Interviewer: An isoleucine on a helix, flanked by polar and charged neighbours, marks this site on an ArsR family transcriptional regulator from Desulfovibrionales.

The target sequence is: MKTKPLKTRIVEVFKNGELLNARAIHEIVMYDYPSENYCCIKTIEDHLKSLKAVGILNEEGSYIDDDGKLVSTYRISEYGLDKLHKAS

The starting nanobody is: QLQLVESGGGLVQAGGSLRLSCTASGRTFGMGWFRQGPGKEREFVALIFIRQDIIYYADSVKGRFTISRDNAKNTLYLQMNSLKSEDTAVYYCAAREYNEPYGYLKHYWGKGTRVTVSS

The two are predicted to dock like this:
Amino acid sequence: MKTKPLKTRIVEVFKNGELLNARAIHEIVMYDYPSENYCCIKTIEDHLKSLKAVGILNEEGSYIDDDGKLVSTYRISEYGLDKLHKAS
Amino acid sequence: QLQLVESGGGLVQAGGSLRLSCTASGRTFGMGWFRQGPGKEREFVALIFIRQDIIYYADSVKGRFTISRDNAKNTLYLQMNSLKSEDTAVYYCAAREYNEPYGYLKHYWGKGTRVTVSS
């Protein structure tokens, strides 16, 4: 009731056009989602890819972190902003 | 390096109020408060993510505690009303730094300020 689906919350995090990666998103949302299995970095990465695939987010950068892992960064698209406004 | 300076702790009677302050030396991605009571693990109290306009409160403090900020002073406040004995703890200012070009996320902690709520 007070906790919406994680994917929906992730879109809202981008409402002001921030450029964010999965770790930053996790920091912002983890306090509403106490289950580590539901709200973990891997799950957030999967949601970001899904949101990119449907055009809500744009992938605007990537880099290789200290562990050699590719880290993608995202920003909400104009389409995503329109969907977010209509859903509120 | 981000610096956090806390103040406002003290002794207060149950039912009373206290205001904690934390001044950051620079911009933050998020700021807030955690606390550690006697014999307990450090627990979340309240947090604000400024650019997202998202504020969180622990269920135990909702309606009694209010987080606010003064951007001109780069200062975060925690107004604590209707204090209870179980609010007795060391309160730590917390800050989150996120470097967008490099995706770098860092956590900073203050030294803590003690709050004691007497009956």

Designer: Every structure and binding outcome here comes from computation, not measurement. All edits are to the binder.

Interviewer: R51G and Q52Y come together. R51 forms a salt bridge with target E18, while Q52 rests against target V13 and I28. Does the pair favour binding or disfavour it?

Designer: The prediction disfavours it, and no reliable pose emerges. Glycine cannot keep the salt bridge, but either edit could be responsible.

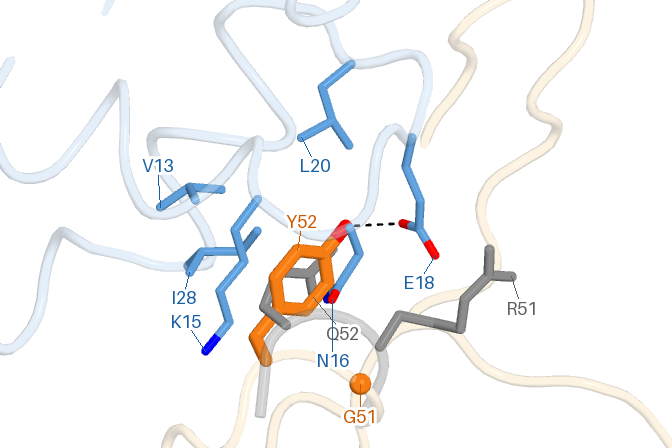
R51G and Q52Y near target V13, E18 and I28, with old side chains gray, new ones orange and target residues blue. In every panel, a dashed line is a polar contact in that particular model; the text goes by what most predictions agree on, which may be fewer bonds.

Interviewer: R96L removes a salt bridge to target E27. How does this variant compare with the running best?

Designer: It outperforms it in predicted affinity and is kept. Leucine only grazes E27, but binder Q52 gains a hydrogen bond to target V13's backbone, so the benefit may come from the interface resettling.

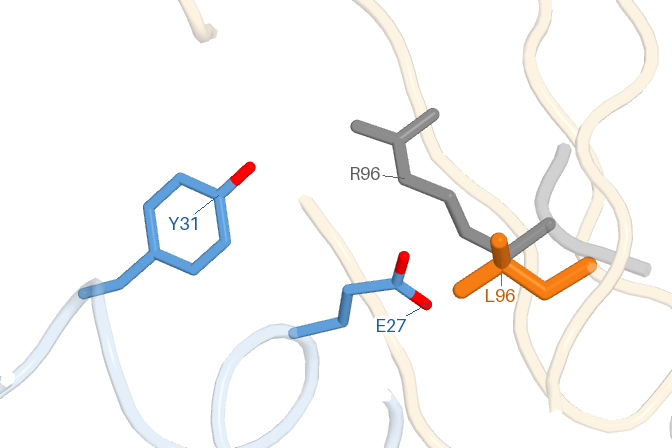
R96L beside target E27 and Y31.

Interviewer: F29 lies against target E18 and I28. Tell me whether F29M improves affinity.

Designer: No, predicted affinity is steady, and F29 stays. Methionine keeps E18 and trades I28 for target L20, apparently an even exchange of hydrophobic contacts.

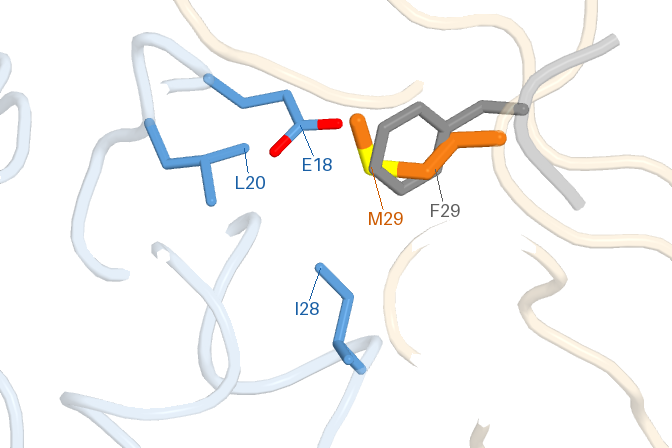
F29M among target E18, L20 and I28.

Interviewer: Y56 hydrogen-bonds to target I28's backbone and meets target Y31 and D32. Does Y56F do anything to binding at all?

Designer: Yes, it weakens modelled binding. Phenylalanine contacts target I28, V29 and D32, but lacks the hydroxyl, whose hydrogen bond probably anchors the ring.

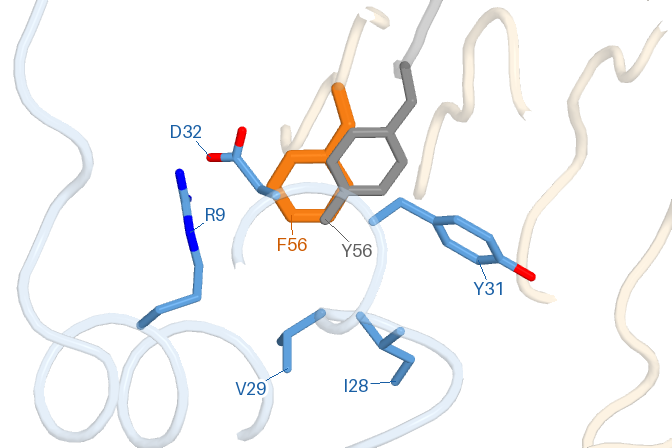
Y56F with target I28, V29, Y31 and D32.

Interviewer: Y102 leans on target Y63, and G103 bonds backbone to backbone with target N21. Claim: a variant with Y102L and G103E binds about as well as the running best. True or false?

Designer: False; it is predicted to bind far worse, with no dependable pose. Replacing a flexible glycine may distort the loop, though the two edits' effects cannot be separated.

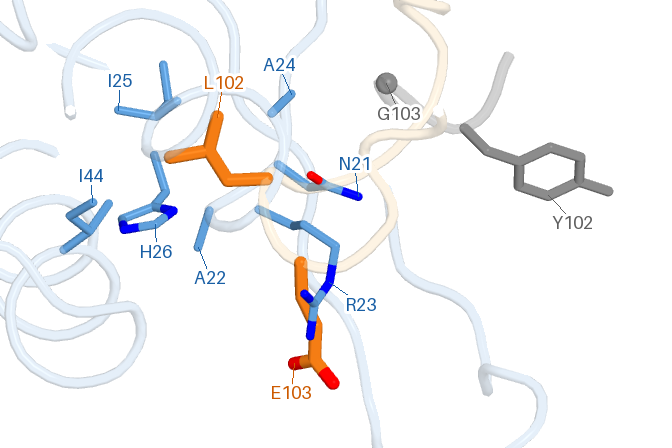
Y102L and G103E laid onto the earlier pose, near target N21, R23 and A24.

Interviewer: L105 touches target A24, E27 and I28. Does L105V improve binding?

Designer: No, it makes predicted binding worse. Valine meets target R23, A24 and E27 but loses I28, suggesting that leucine's reach matters.

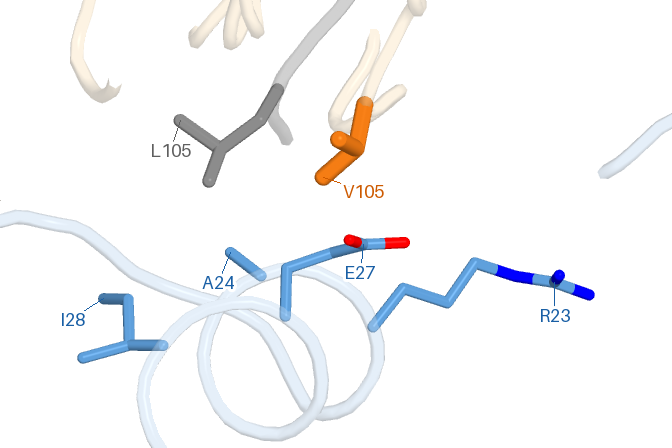
L105V against target R23, A24, E27 and I28.

Interviewer: G103R alone replaces the glycine bonded to target N21. Does it favour binding or disfavour it?

Designer: It is expected to disfavour it. Arginine lies against target Y63, but the backbone bond disappears, perhaps because it needs a conformation that suits glycine.

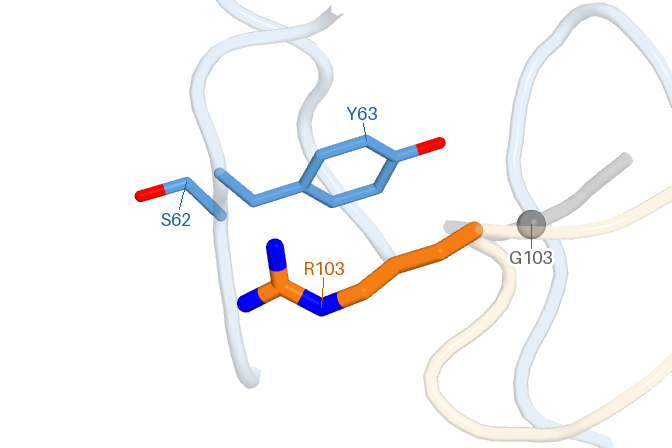
G103R near target S62 and Y63, with the old binder laid onto the new pose.

Interviewer: F49 contacts target I28, and Q52 hydrogen-bonds to target V13 and E18. How does F49R with Q52Y compare with the running best?

Designer: It falls far short in predicted affinity and cannot be placed reliably. A charge beside hydrophobic I28 could be costly, as could tyrosine's bulk.

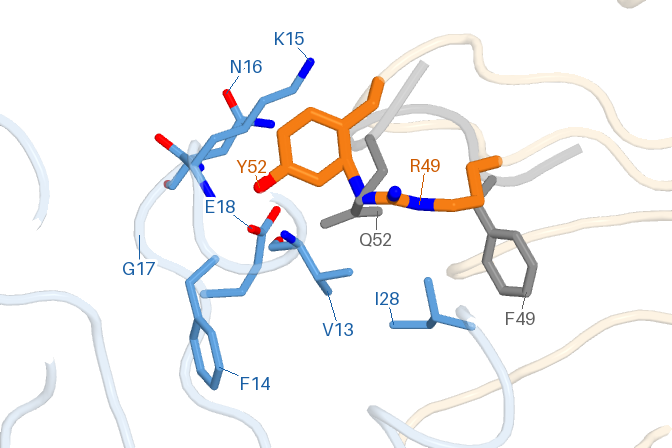
F49R and Q52Y laid onto the earlier pose, near target V13, E18 and I28.

Interviewer: Y102 rests on target Y63, while H107 only brushes target E27. Can you tell me whether Y102W with H107N improves affinity?

Designer: No, computed affinity drops sharply. Without a trustworthy pose, the contacts cannot explain why.

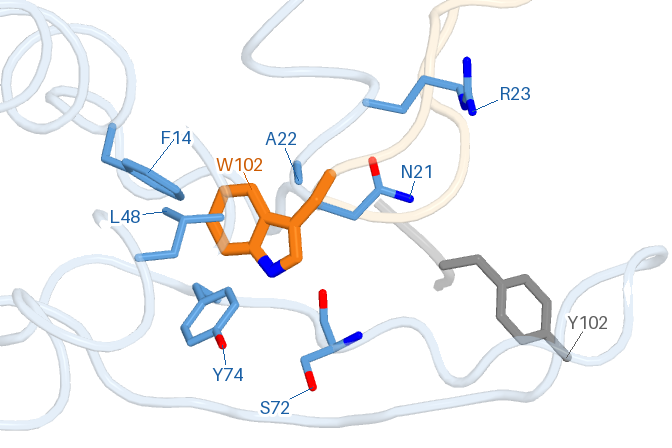
Y102W laid onto the earlier pose, near target N21, R23 and Y74.

Interviewer: Q52N shortens the side chain reaching target V13 and E18. Does it affect binding at all?

Designer: Yes, it weakens predicted binding. Asparagine keeps the bond to V13's backbone but loses the packing there and the E18 bond, probably for lack of length.

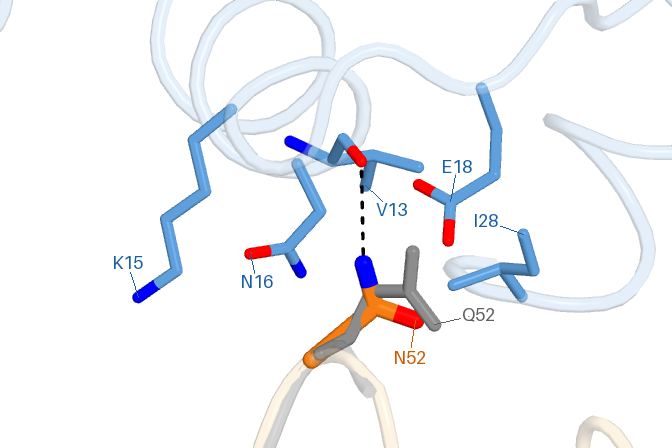
Q52N beside target V13 and E18.

Interviewer: I54 contacts target R9, and H107 skims target E27. Claim: I54T with H107K leaves binding about equal. True or false?

Designer: False; the variant is predicted to bind better, and both edits carry forward. Threonine scarcely reaches R9, while lysine forms a salt bridge with E27. That charge pairing plausibly helps, but neither edit is tested alone.

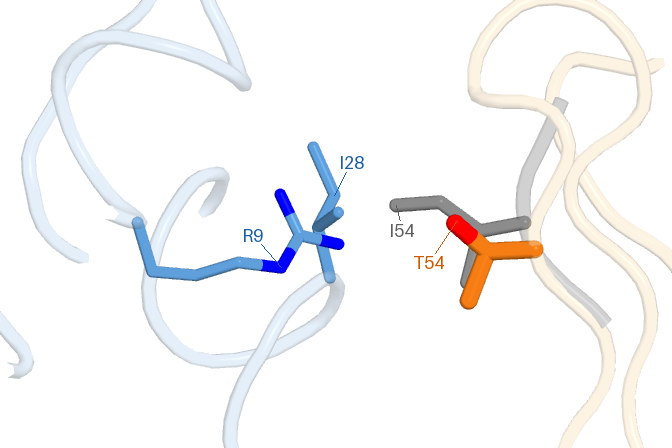
I54T near target R9 and I28.

Interviewer: Q52 now sits against target V13 and I28, bonding to V13's backbone. Does Q52W improve binding?

Designer: No, modelled binding gets worse. Tryptophan keeps those contacts, but binder F29 loses target I28, which may reflect crowding.

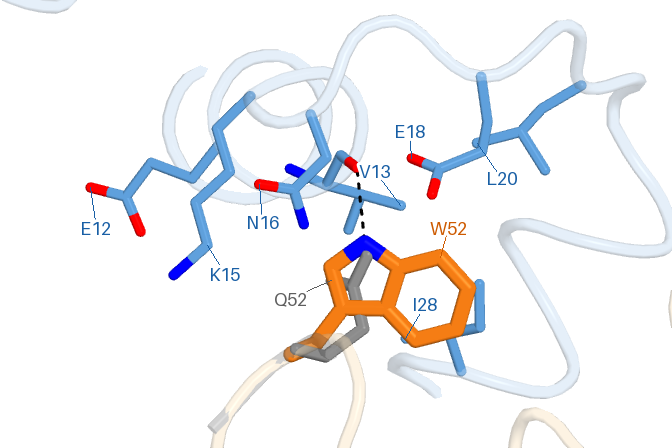
Q52W among target V13, E18 and I28.

Interviewer: Y104 makes only glancing contact with target N21, A24 and Y63. Does Y104S favour binding or disfavour it?

Designer: The prediction favours it, so it joins the running best. Serine touches just as lightly, but binder Y102 gains a backbone hydrogen bond to N21. A smaller residue may let the loop settle.

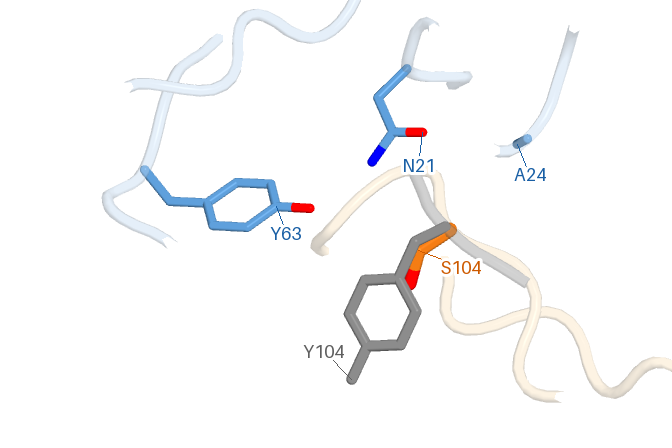
Y104S near target N21, A24 and Y63.

Interviewer: S104T adds a methyl group to that lightly touching serine. How does it compare with the running best?

Designer: It falls short in computed affinity. Threonine presses on target Y63, but binder Y102 loses its bond to target N21, and binder L96 and L105 lose their packing against target E27. Branching probably unsettles the loop.

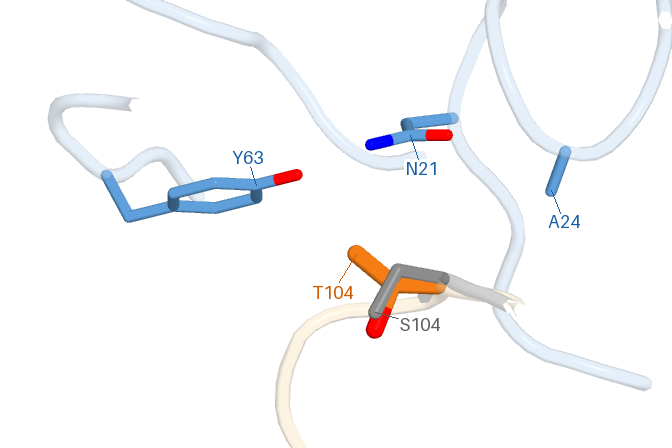
S104T near target N21, A24 and Y63.

Interviewer: F49 covers target I28, and T54 hardly meets target R9. Tell me whether F49N with T54Q improves affinity.

Designer: No, predicted affinity drops steeply, leaving no credible pose. Losing the aromatic ring is a plausible cause, though T54Q may contribute.

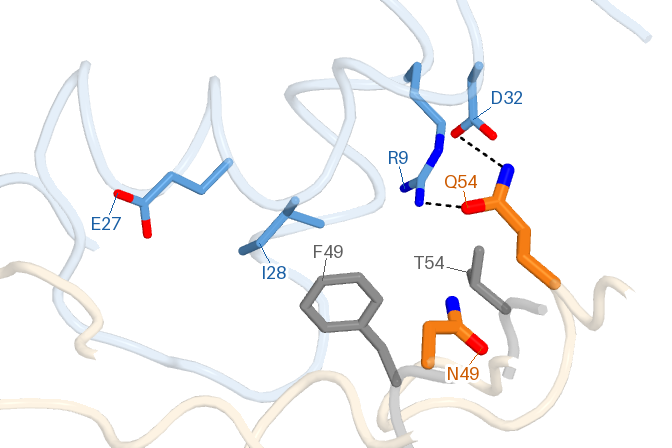
F49N and T54Q near target R9 and I28.

Interviewer: F29 touches target E18 and I28, while R51 contacts target N16 and pairs with E18. Do F29D and R51N together do anything to binding?

Designer: Yes, they weaken it in the model. Aspartate finds no stable contact, and asparagine keeps only the backbone bond to N16. Lost packing and a more negative surface facing E18 could both hurt.

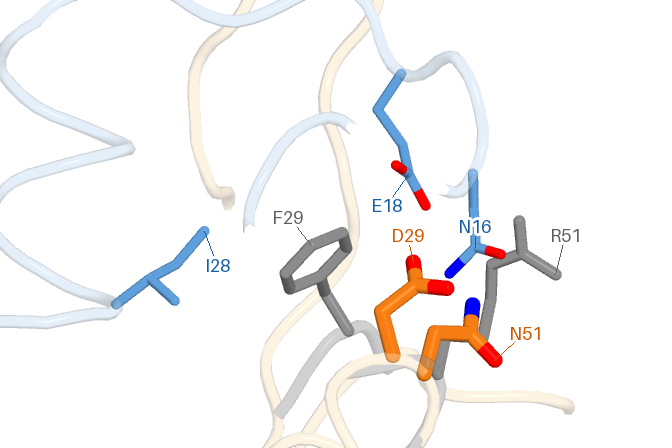
F29D and R51N beside target N16, E18 and I28.

Interviewer: D53 forms a salt bridge with target K15, and E100 grazes target L19 and R75. Claim: D53W with E100D matches the running best. True or false?

Designer: False; it is expected to bind worse. Tryptophan makes no lasting contact, and aspartate just brushes L19. The missing salt bridge may matter, though the edits are not separated.

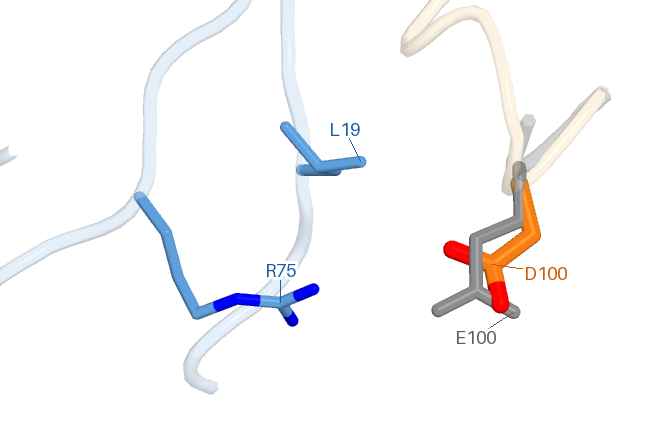
E100D near target L19 and R75.

Interviewer: F49Y adds a hydroxyl to the ring on target I28. Does it improve binding?

Designer: No, it is predicted to be roughly neutral, so F49 stays. Tyrosine keeps I28 and hydrogen-bonds to target E27's backbone, perhaps only repaying the cost of taking its hydroxyl out of water.

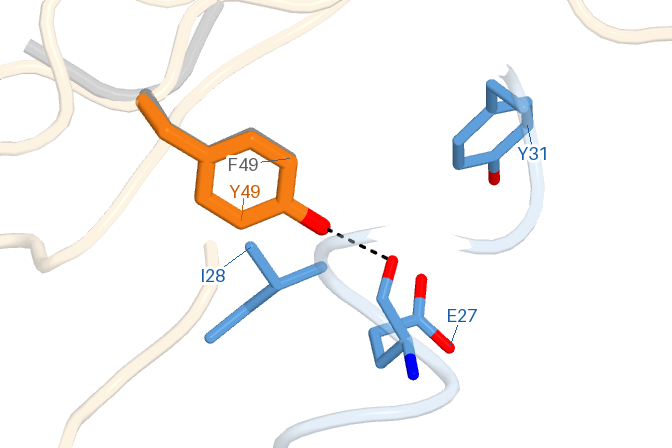
F49Y beside target E27, I28 and Y31.

Interviewer: Which design ranks highest overall?

Designer: The one carrying I54T, R96L, Y104S and H107K, which is predicted to bind far better than the start, with a confidently modelled interface.

Its sequence is: QLQLVESGGGLVQAGGSLRLSCTASGRTFGMGWFRQGPGKEREFVALIFIRQDTIYYADSVKGRFTISRDNAKNTLYLQMNSLKSEDTAVYYCAALEYNEPYGSLKKYWGKGTRVTVSS

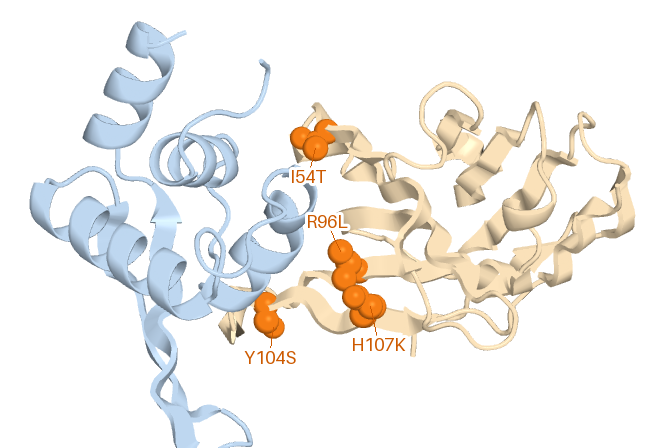
The final complex, with the target pale blue, the binder pale orange and side chains that differ from the start as orange spheres.

Interviewer: What does this target want from a binder?

Designer: The predictions favour hydrophobic cover for target I28: an aromatic ring at binder position 49, leucine at 105 and phenylalanine at 29, where methionine also serves through a neighbouring contact. Around that patch, they favour hydrogen bonds to the target's backbone from binder Q52, Y56 and G103, with a small serine at 104. Opposite charges complete the modelled interface, with binder R51, D53 and K107 meeting target E18, K15 and E27 respectively, although leucine outranks a salt-bridging arginine at 96.

They argue against removing the hydroxyl at 56, shortening 105, shrinking or enlarging 52, and adding bulk at 103 or 104. Swapping the rings at 29 or 49 for charged or small polar side chains also looks unfavourable, though that evidence comes only from paired edits.